# Substitutions in a minibinder against an Evansella DUF4245 protein

The target was a DUF4245 domain-containing protein from Evansella, possibly one domain of it.

Target sequence: MTFNQAVRELPFPVLLPDDLPEGWEIAETVYDEELLVVSYDTGDGGRIELVQDQNIQGLELYTLRNYIISGSTSQDLIESGITIQEFSDFIGELISFDEPVPTIQYTFVKKKNLFGSLENIPVYQVIGKEATLGDIRKFTERLEAVPQ

Starting binder: NEEERERRKYIILLKVYLRNFFLYKKILEILLKMYEKVKKDSEEGKKLKEGIEKNKKKIEYFGKKVEKVIKKLQ

In silico complex, binder last:
């Protein structure tokens, strides 16, 4: 199965970057049923993994909606080390950990999808391994839906 | 070769499924803490209960995916 065939067969809007930051390149593409993972090497030794799966879900979508409406987050999120982060048209949750390598995980949705039914909105994930929050921002802000 | 590509695919899938399994477990812990602090029969309490149940199902889903991939790697 080709990459373009896999993208067309996935049951959700697939995101891919319009372009890559200078020095970045595609490293790997993996498919399994309803999962797509595309990995990229950054220009300075980090790795970005874009994970797309119909079953990915971040924190409760109502929490993200309420953050957009009021700017408020819960004390329990703060104590758990989860940060709500907006990048361009996206909003999601950042979590960081240092083992086995420094990693930032960003699980996110398109902001506009939070203002209709929350039953089946697409959720996406970007994972930066030995990469900075700036790398995550640069990558995520380049994401566009692929025509299906 | 093809066998090496197949194994590499399952190793990547295992890492993805394990990461999501632990993500949803962490989210469940947060939801349970929030649920303790609200009136259970309030609007907020009912929404948190729904989120808790959805998270339990996500944990189960990714747990089963992990088991499937481990069998493929044996």
């Amino acid at each position: 199965m080709t990459f373009n065939q896999a993208v067309r067969e996935l049951p959700f809007p697939v995101l891919l970057p319009d372009d890559l930051p200078e020095g970045w390149e595609i490293a790997e593409t993996v498919y399994d049923e309803e999962l797509l993972v595309v990995s990229y090497d950054t220009g300075d030794g980090g790795r970005i993994e874009l994970v797309q799966d119909q079953n990915i879900q971040g924190l409760e979508l109502y929490t993200l909606r309420n953050y957009i409406i009021s700017g408020s987050t819960s004390q329990d999120l703060i104590e758990s080390g989860i940060t709500i982060q907006e990048f361009s048209d996206f909003i999601g949750e950042l979590i960081s950990f240092d083992e086995p390598v420094p990693t930032i995980q960003y699980t996110f949705v398109k902001k506009k999808n939070l203002f209709g039914s929350l039953e089946n909105i697409p959720v996406y994930q970007v994972i930066g391994k030995e990469a900075t929050l700036g790398d995550i921002r640069k990558f995520t802000e380049r994401l566009e839906a692929v025509p299906q | 070769n093809e066998e090496e590509r197949e194994r590499r695919k399952y190793i990547i899938l295992l890492k993805v499924y394990l990461r999501n399994f632990f993500l949803y477990k962490k989210i469940l812990e947060i939801l349970l803490k929030m649920y303790e602090k609200v009136k259970k029969d309030s609007e907020e309490g009912k929404k948190l209960k729904e989120g808790i149940e959805k998270n339990k199902k996500k944990i189960e889903y990714f747990g089963k995916k992990v088991e499937k991939v481990i069998k493929k790697l044996q």

All structures and binding changes described here were computed by a model, not measured.

## Step 1: V16I+N20Q

With V16I+N20Q in place, the binder was predicted to roughly match the starting design, which remained the working design. The start could not be placed reliably on the target. In the variant, helix 1 residue I16 packed against target V37 and Q20 hydrogen-bonded to target Q125, chemically sensible pairings that brought no clear gain.

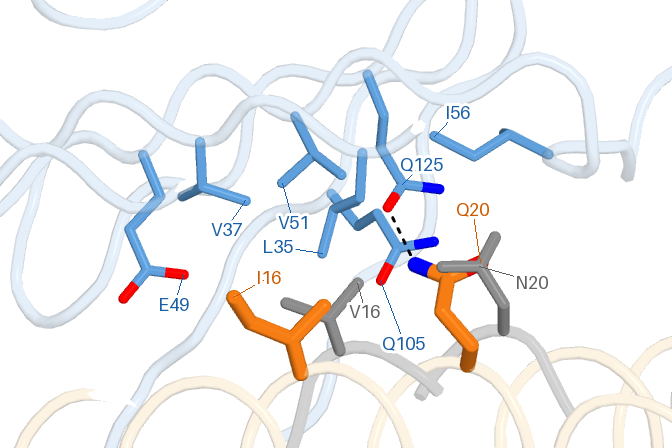
V16I+N20Q near target V37 and Q125, with old side chains gray, new ones orange and target residues blue. Each close-up shows one of several predicted models, with close polar atoms joined by dashes; the text counts only contacts that most of the models share.

## Step 2: L13A+R19N

Upon L13A+R19N, the complex was predicted to form less readily, and the pair was dropped. Helix 1 lost a large hydrophobic side chain and a positive charge, but neither design had a dependable pose to explain the decline.

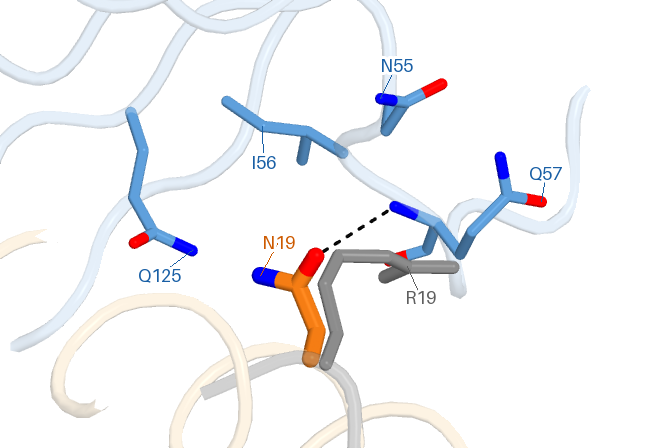
R19N near target N55, I56, Q57 and Q125, with the old binder overlaid on the new pose.

## Step 3: Y17H+L31M

The modelled complex bearing Y17H+L31M was likely no tighter or looser than with the working design, which was retained. Neither new helix 1 side chain touched the target consistently, which may explain the indifference.

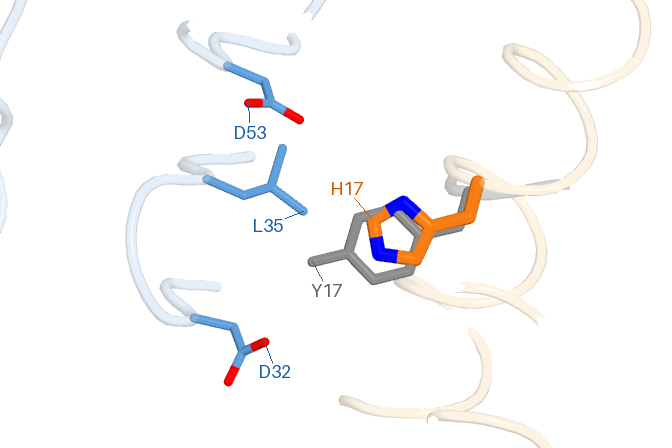
Y17H beside target D32, L35 and D53.

## Step 4: I12R+I27V

I12R+I27V was about neutral for predicted binding and was not adopted. On helix 1, R12 formed a salt bridge with target D76 and packed against E60 and L77, while V27 grazed target V30, L35 and V37. Arginine suited that acidic patch, yet a plausible ion pair did not guarantee a better design.

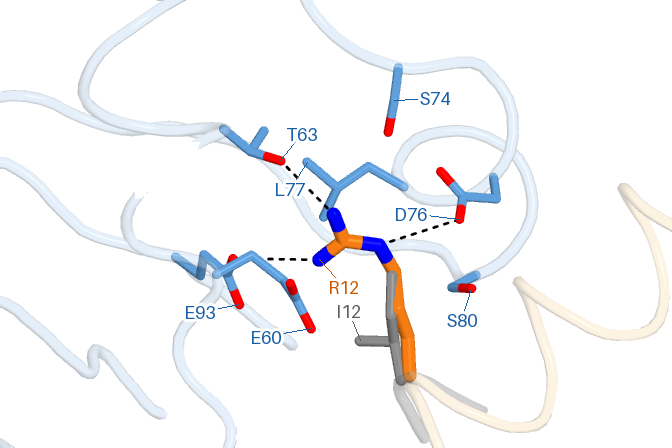
I12R near target E60, D76 and L77, with the old binder overlaid on the new pose.

## Step 5: L31N+Y61H

According to the model, L31N+Y61H likely diminished binding, so it was discarded. Each helix traded a largely hydrophobic side chain for a more polar one, but no trustworthy pose emerged to show which change mattered.

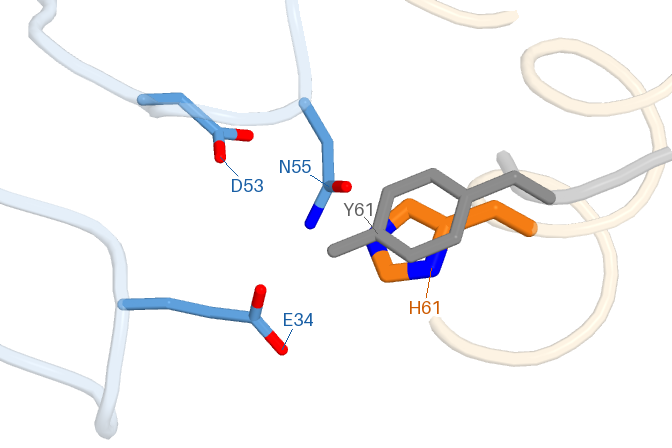
Y61H beside target E34, D53 and N55.

## Step 6: K26Y+I27L

With K26Y+I27L in place, the binder outperformed the start in the prediction and became the working design. It now had a credible pose. On helix 1, Y26 hydrogen-bonded to the backbone of target S80 and packed against I82 and I95, while L27 brushed target I82 and E93. Tyrosine's ring and hydroxyl suited this mixed surface, although the two substitutions were not tested separately.

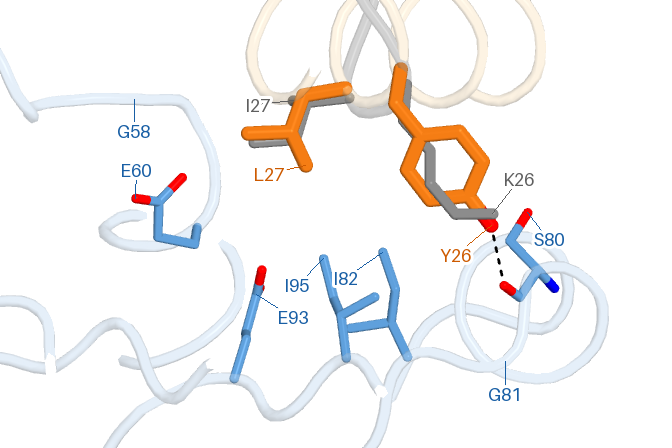
K26Y+I27L among target S80, I82, E93 and I95.

## Step 7: L27I+N55A

Upon L27I+N55A, the modelled complex formed less readily, and the working design stood. Binder L27 had only grazed target I82 and E93, and binder N55, on helix 2, had grazed target G58 and L59. Such light contacts did not explain why the variant lost its reliable pose.

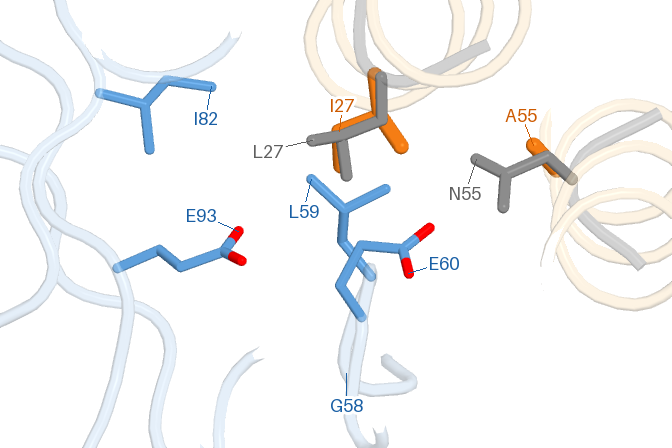
L27I+N55A near target G58, L59, E60, I82 and E93.

## Step 8: L31F+K58A

The complex bearing L31F+K58A was predicted to be far tighter, and this variant became the working design. On helix 1, L31 had made no consistent contact, whereas F31 packed against target G58, L59 and E60. On helix 2, K58 had skimmed target N55 to Q57, whereas A58 packed against Q57.

A broad ring and a small methyl group plausibly let both helices settle closer to this loop. Binder L27, L48 and Y61 gained contacts with target G58, E60 and D53, respectively, while packing against target I82 and S74 was lost.

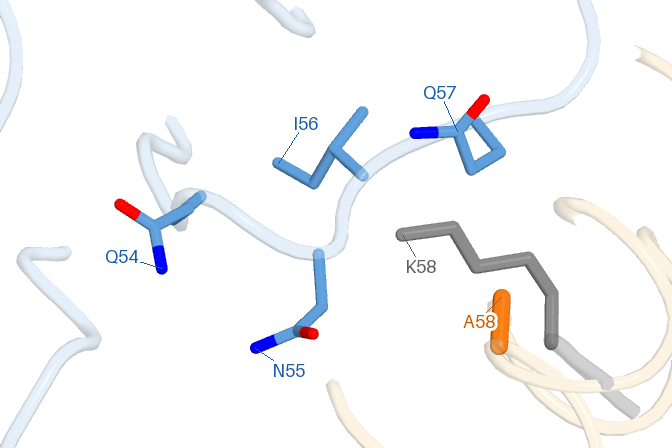
K58A beside target Q54, N55, I56 and Q57.

## Step 9: A58T+Y61F

A58T+Y61F was strongly unfavorable for predicted binding and was rejected. T58 still packed against target Q57 and added a hydrogen bond to its backbone. F61, lacking a hydroxyl, lost the hydrogen bonds Y61 had made to target D53 and N55. Binder L27 and F31 also left target G58. Lost polar bonds, extra bulk at 58, or both may have been responsible.

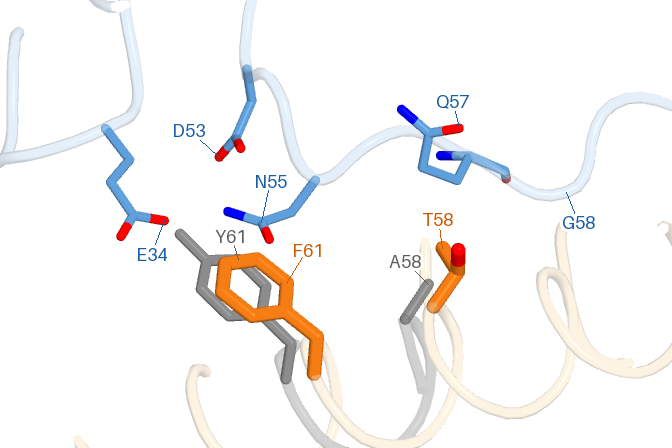
A58T+Y61F near target D53, N55, Q57 and G58.

## Step 10: K37S+F62R

The model suggested that K37S+F62R greatly diminished binding, so it was not kept. Serine removed a salt bridge from helix 1 to target D76. On helix 2, F62 had packed against target N55 and I56; R62 kept the N55 contact, bonded to its backbone and paired with D53. Binder Y61 meanwhile lost its hydrogen bonds to D53 and N55, so arginine may have displaced a useful neighbor.

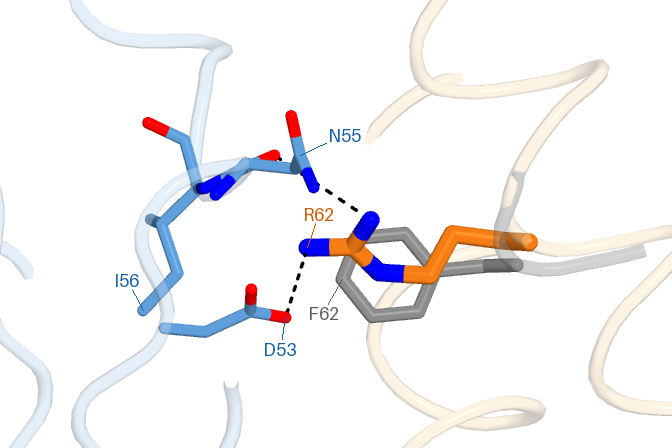
F62R beside target D53, N55 and I56.

## Step 11: E44Y+G51K+K54R

With E44Y+G51K+K54R in place, the binder was predicted to fall far below the working design, and it was set aside. On helix 2, E44 had packed against target Y62, G51 had no regular partner, and K54 had brushed target Q57 and L118 to N120. All three side chains grew, possibly crowding the interface, but the variant's pose was too uncertain to tell.

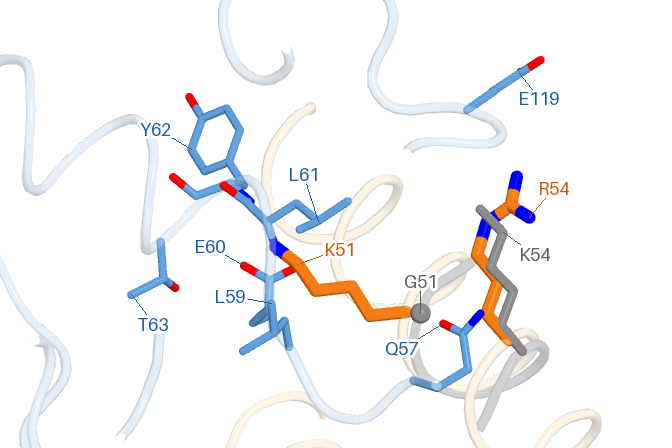
G51K+K54R near target Q57, E60 and E119, with the variant overlaid on the earlier design's pose.

## Step 12: K9D+I30V+E43K

Upon K9D+I30V+E43K, the complex was predicted to form more readily, giving a new working design. On helix 1, D9 packed against target V30, which K9 had only grazed, but lay near the like-charged target E28. Binder V30 kept isoleucine's contact with target S80 but not D76. On helix 2, K43 gave up glutamate's packing on target Y62 and salt bridge with R65. Apart from a new backbone hydrogen bond between binder K54 and target Q57, these contacts offered little explanation for the gain.

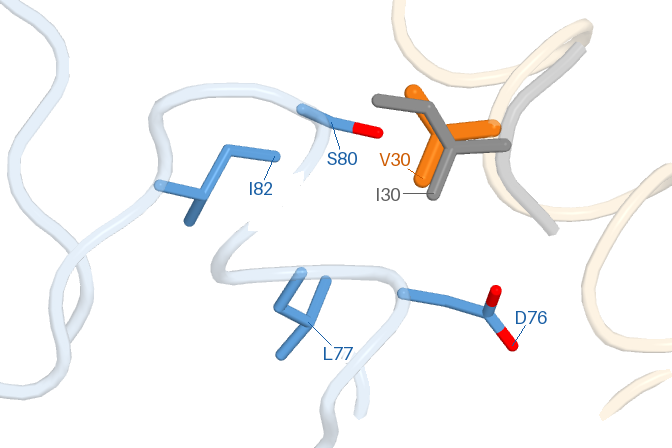
I30V near target D76, L77, S80 and I82.

## Step 13: K54R+K57N

The modelled complex bearing K54R+K57N was about as tight as before, and the working design was unchanged. R54 hydrogen-bonded to and packed against target Q57, replacing lysine's backbone bond, while binder position 57 had no lasting contact either way. Arginine was tolerated here, suggesting that K54R alone did not account for step 11.

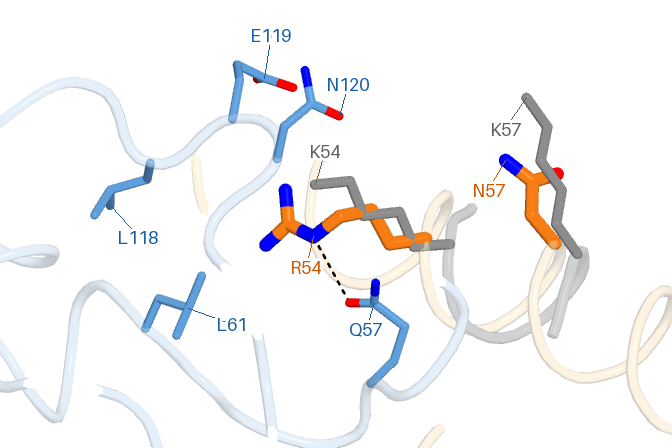
K54R+K57N near target Q57, L118, E119 and N120.

## Step 14: K43E+Y61H

K43E+Y61H was roughly neutral for predicted binding and was not carried forward. E43 regained its contacts with target Y62 and R65. H61 kept a hydrogen bond to target N55 but lost tyrosine's bonds to E34 and D53. The changes may have offset each other, or a polar ring reaching N55 may have sufficed.

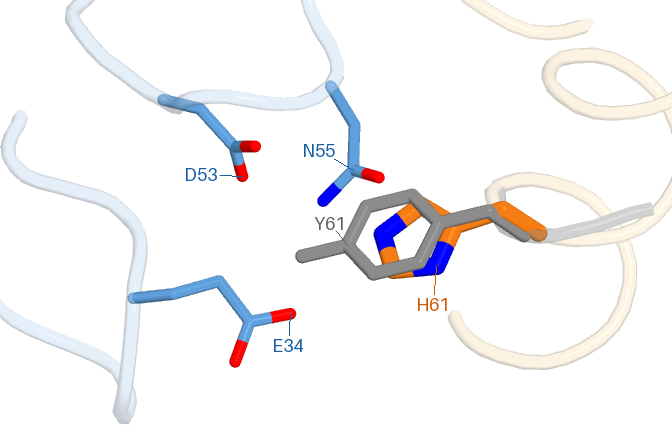
Y61H next to target E34, D53 and N55.

## Step 15: L13V+D41N+G51K

By the model's account, L13V+D41N+G51K sharply diminished binding, and it was discarded. L13 had packed against target V30 and D32; the shorter V13 met L35 instead as the pose shifted. Binder loop position 41 stayed out of contact. Where G51 had grazed target Q57, K51 formed salt bridges with E60 and D76. These apparently could not offset the rearrangement, which separated binder Y17 from target D32 and binder Y24 from target Q57.

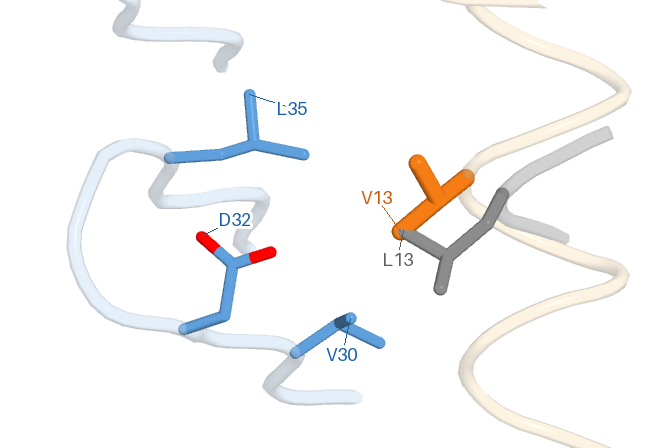
L13V beside target V30, D32 and L35.

## Step 16: F31P+E50D

With F31P+E50D in place, the binder fell far short of the working design in the prediction and was rejected. P31 lost phenylalanine's packing on target G58 and E60, and binder L48 also left E60. D50 no longer lay near the like-charged target E119, which should have helped if anything. Proline, which removes the ring and disrupts helices, was the likelier cause.

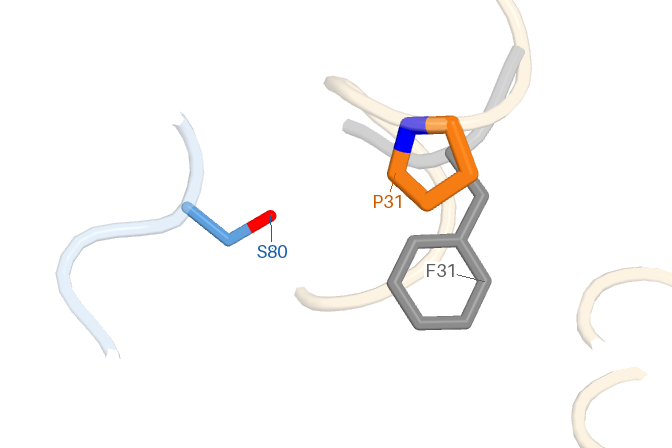
F31P with target S80, the old binder overlaid on the new pose.

## Step 17: L13V+N55K

Upon L13V+N55K, the modelled complex formed far less readily, so the working design stayed. V13 again traded target V30 and D32 for L35. Binder N55 had grazed target Q57 and G58; K55 bonded to the G58 backbone and paired with E60. The pose shifted, again costing the Y17 and Y24 contacts lost in step 15. This repetition implicated L13V, although both variants also added a lysine that reached target E60.

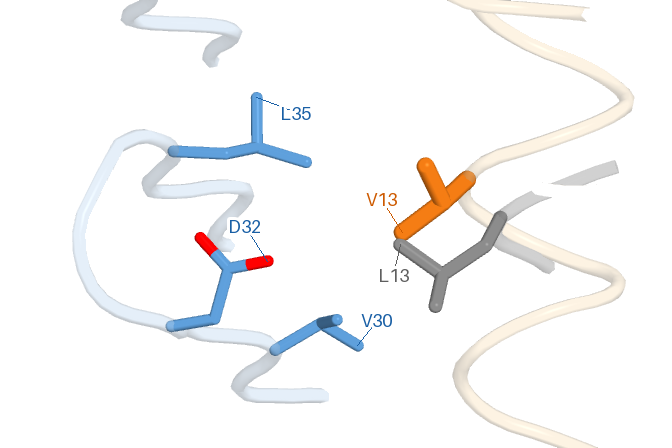
L13V near target V30, D32 and L35.

## The final design

The best design came from step 12 and was predicted to bind far better than the start, with a confidently modelled interface. It carried K9D+K26Y+I27L+I30V+L31F+E43K+K58A.

Final binder: NEEERERRDYIILLKVYLRNFFLYKYLLEVFLKMYEKVKKDSKEGKKLKEGIEKNKKAIEYFGKKVEKVIKKLQ

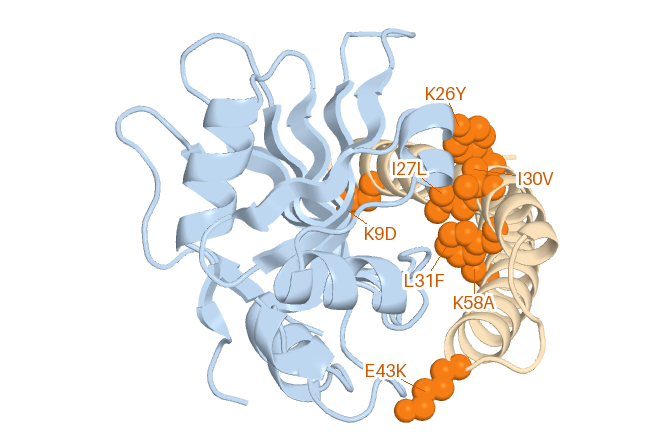
The final complex, with the target pale blue, the binder pale orange and side chains differing from the start as orange spheres.

## What the predictions favored

The predictions favored close packing around the target's Q57 to E60 loop, with an aromatic ring at binder position 31, alanine at 58, and support from Y24, L27 and L48. Nearby, they favored a hydrogen-bonding ring at binder 61 facing target N55, with F62 beside it.

Along helix 1, the best model placed hydrophobic I12, L13 and V16 on the target strands bearing V30, L35 and V37. Binder Y17, N20 and Y26 hydrogen-bonded to target D32, Q125 and the S80 backbone, respectively. Basic binder residues met acidic target residues: R19 with E49, K37 with D76, and K65 and K68 with E33.

Because substitutions always came in groups, the warnings remain inferences. The predictions argued against shortening binder L13, proline at 31, phenylalanine at 61, arginine at 62, and lysine at 51 or 55. Even on this acidic target, new salt bridges did not rescue designs that lost established packing and hydrogen bonds.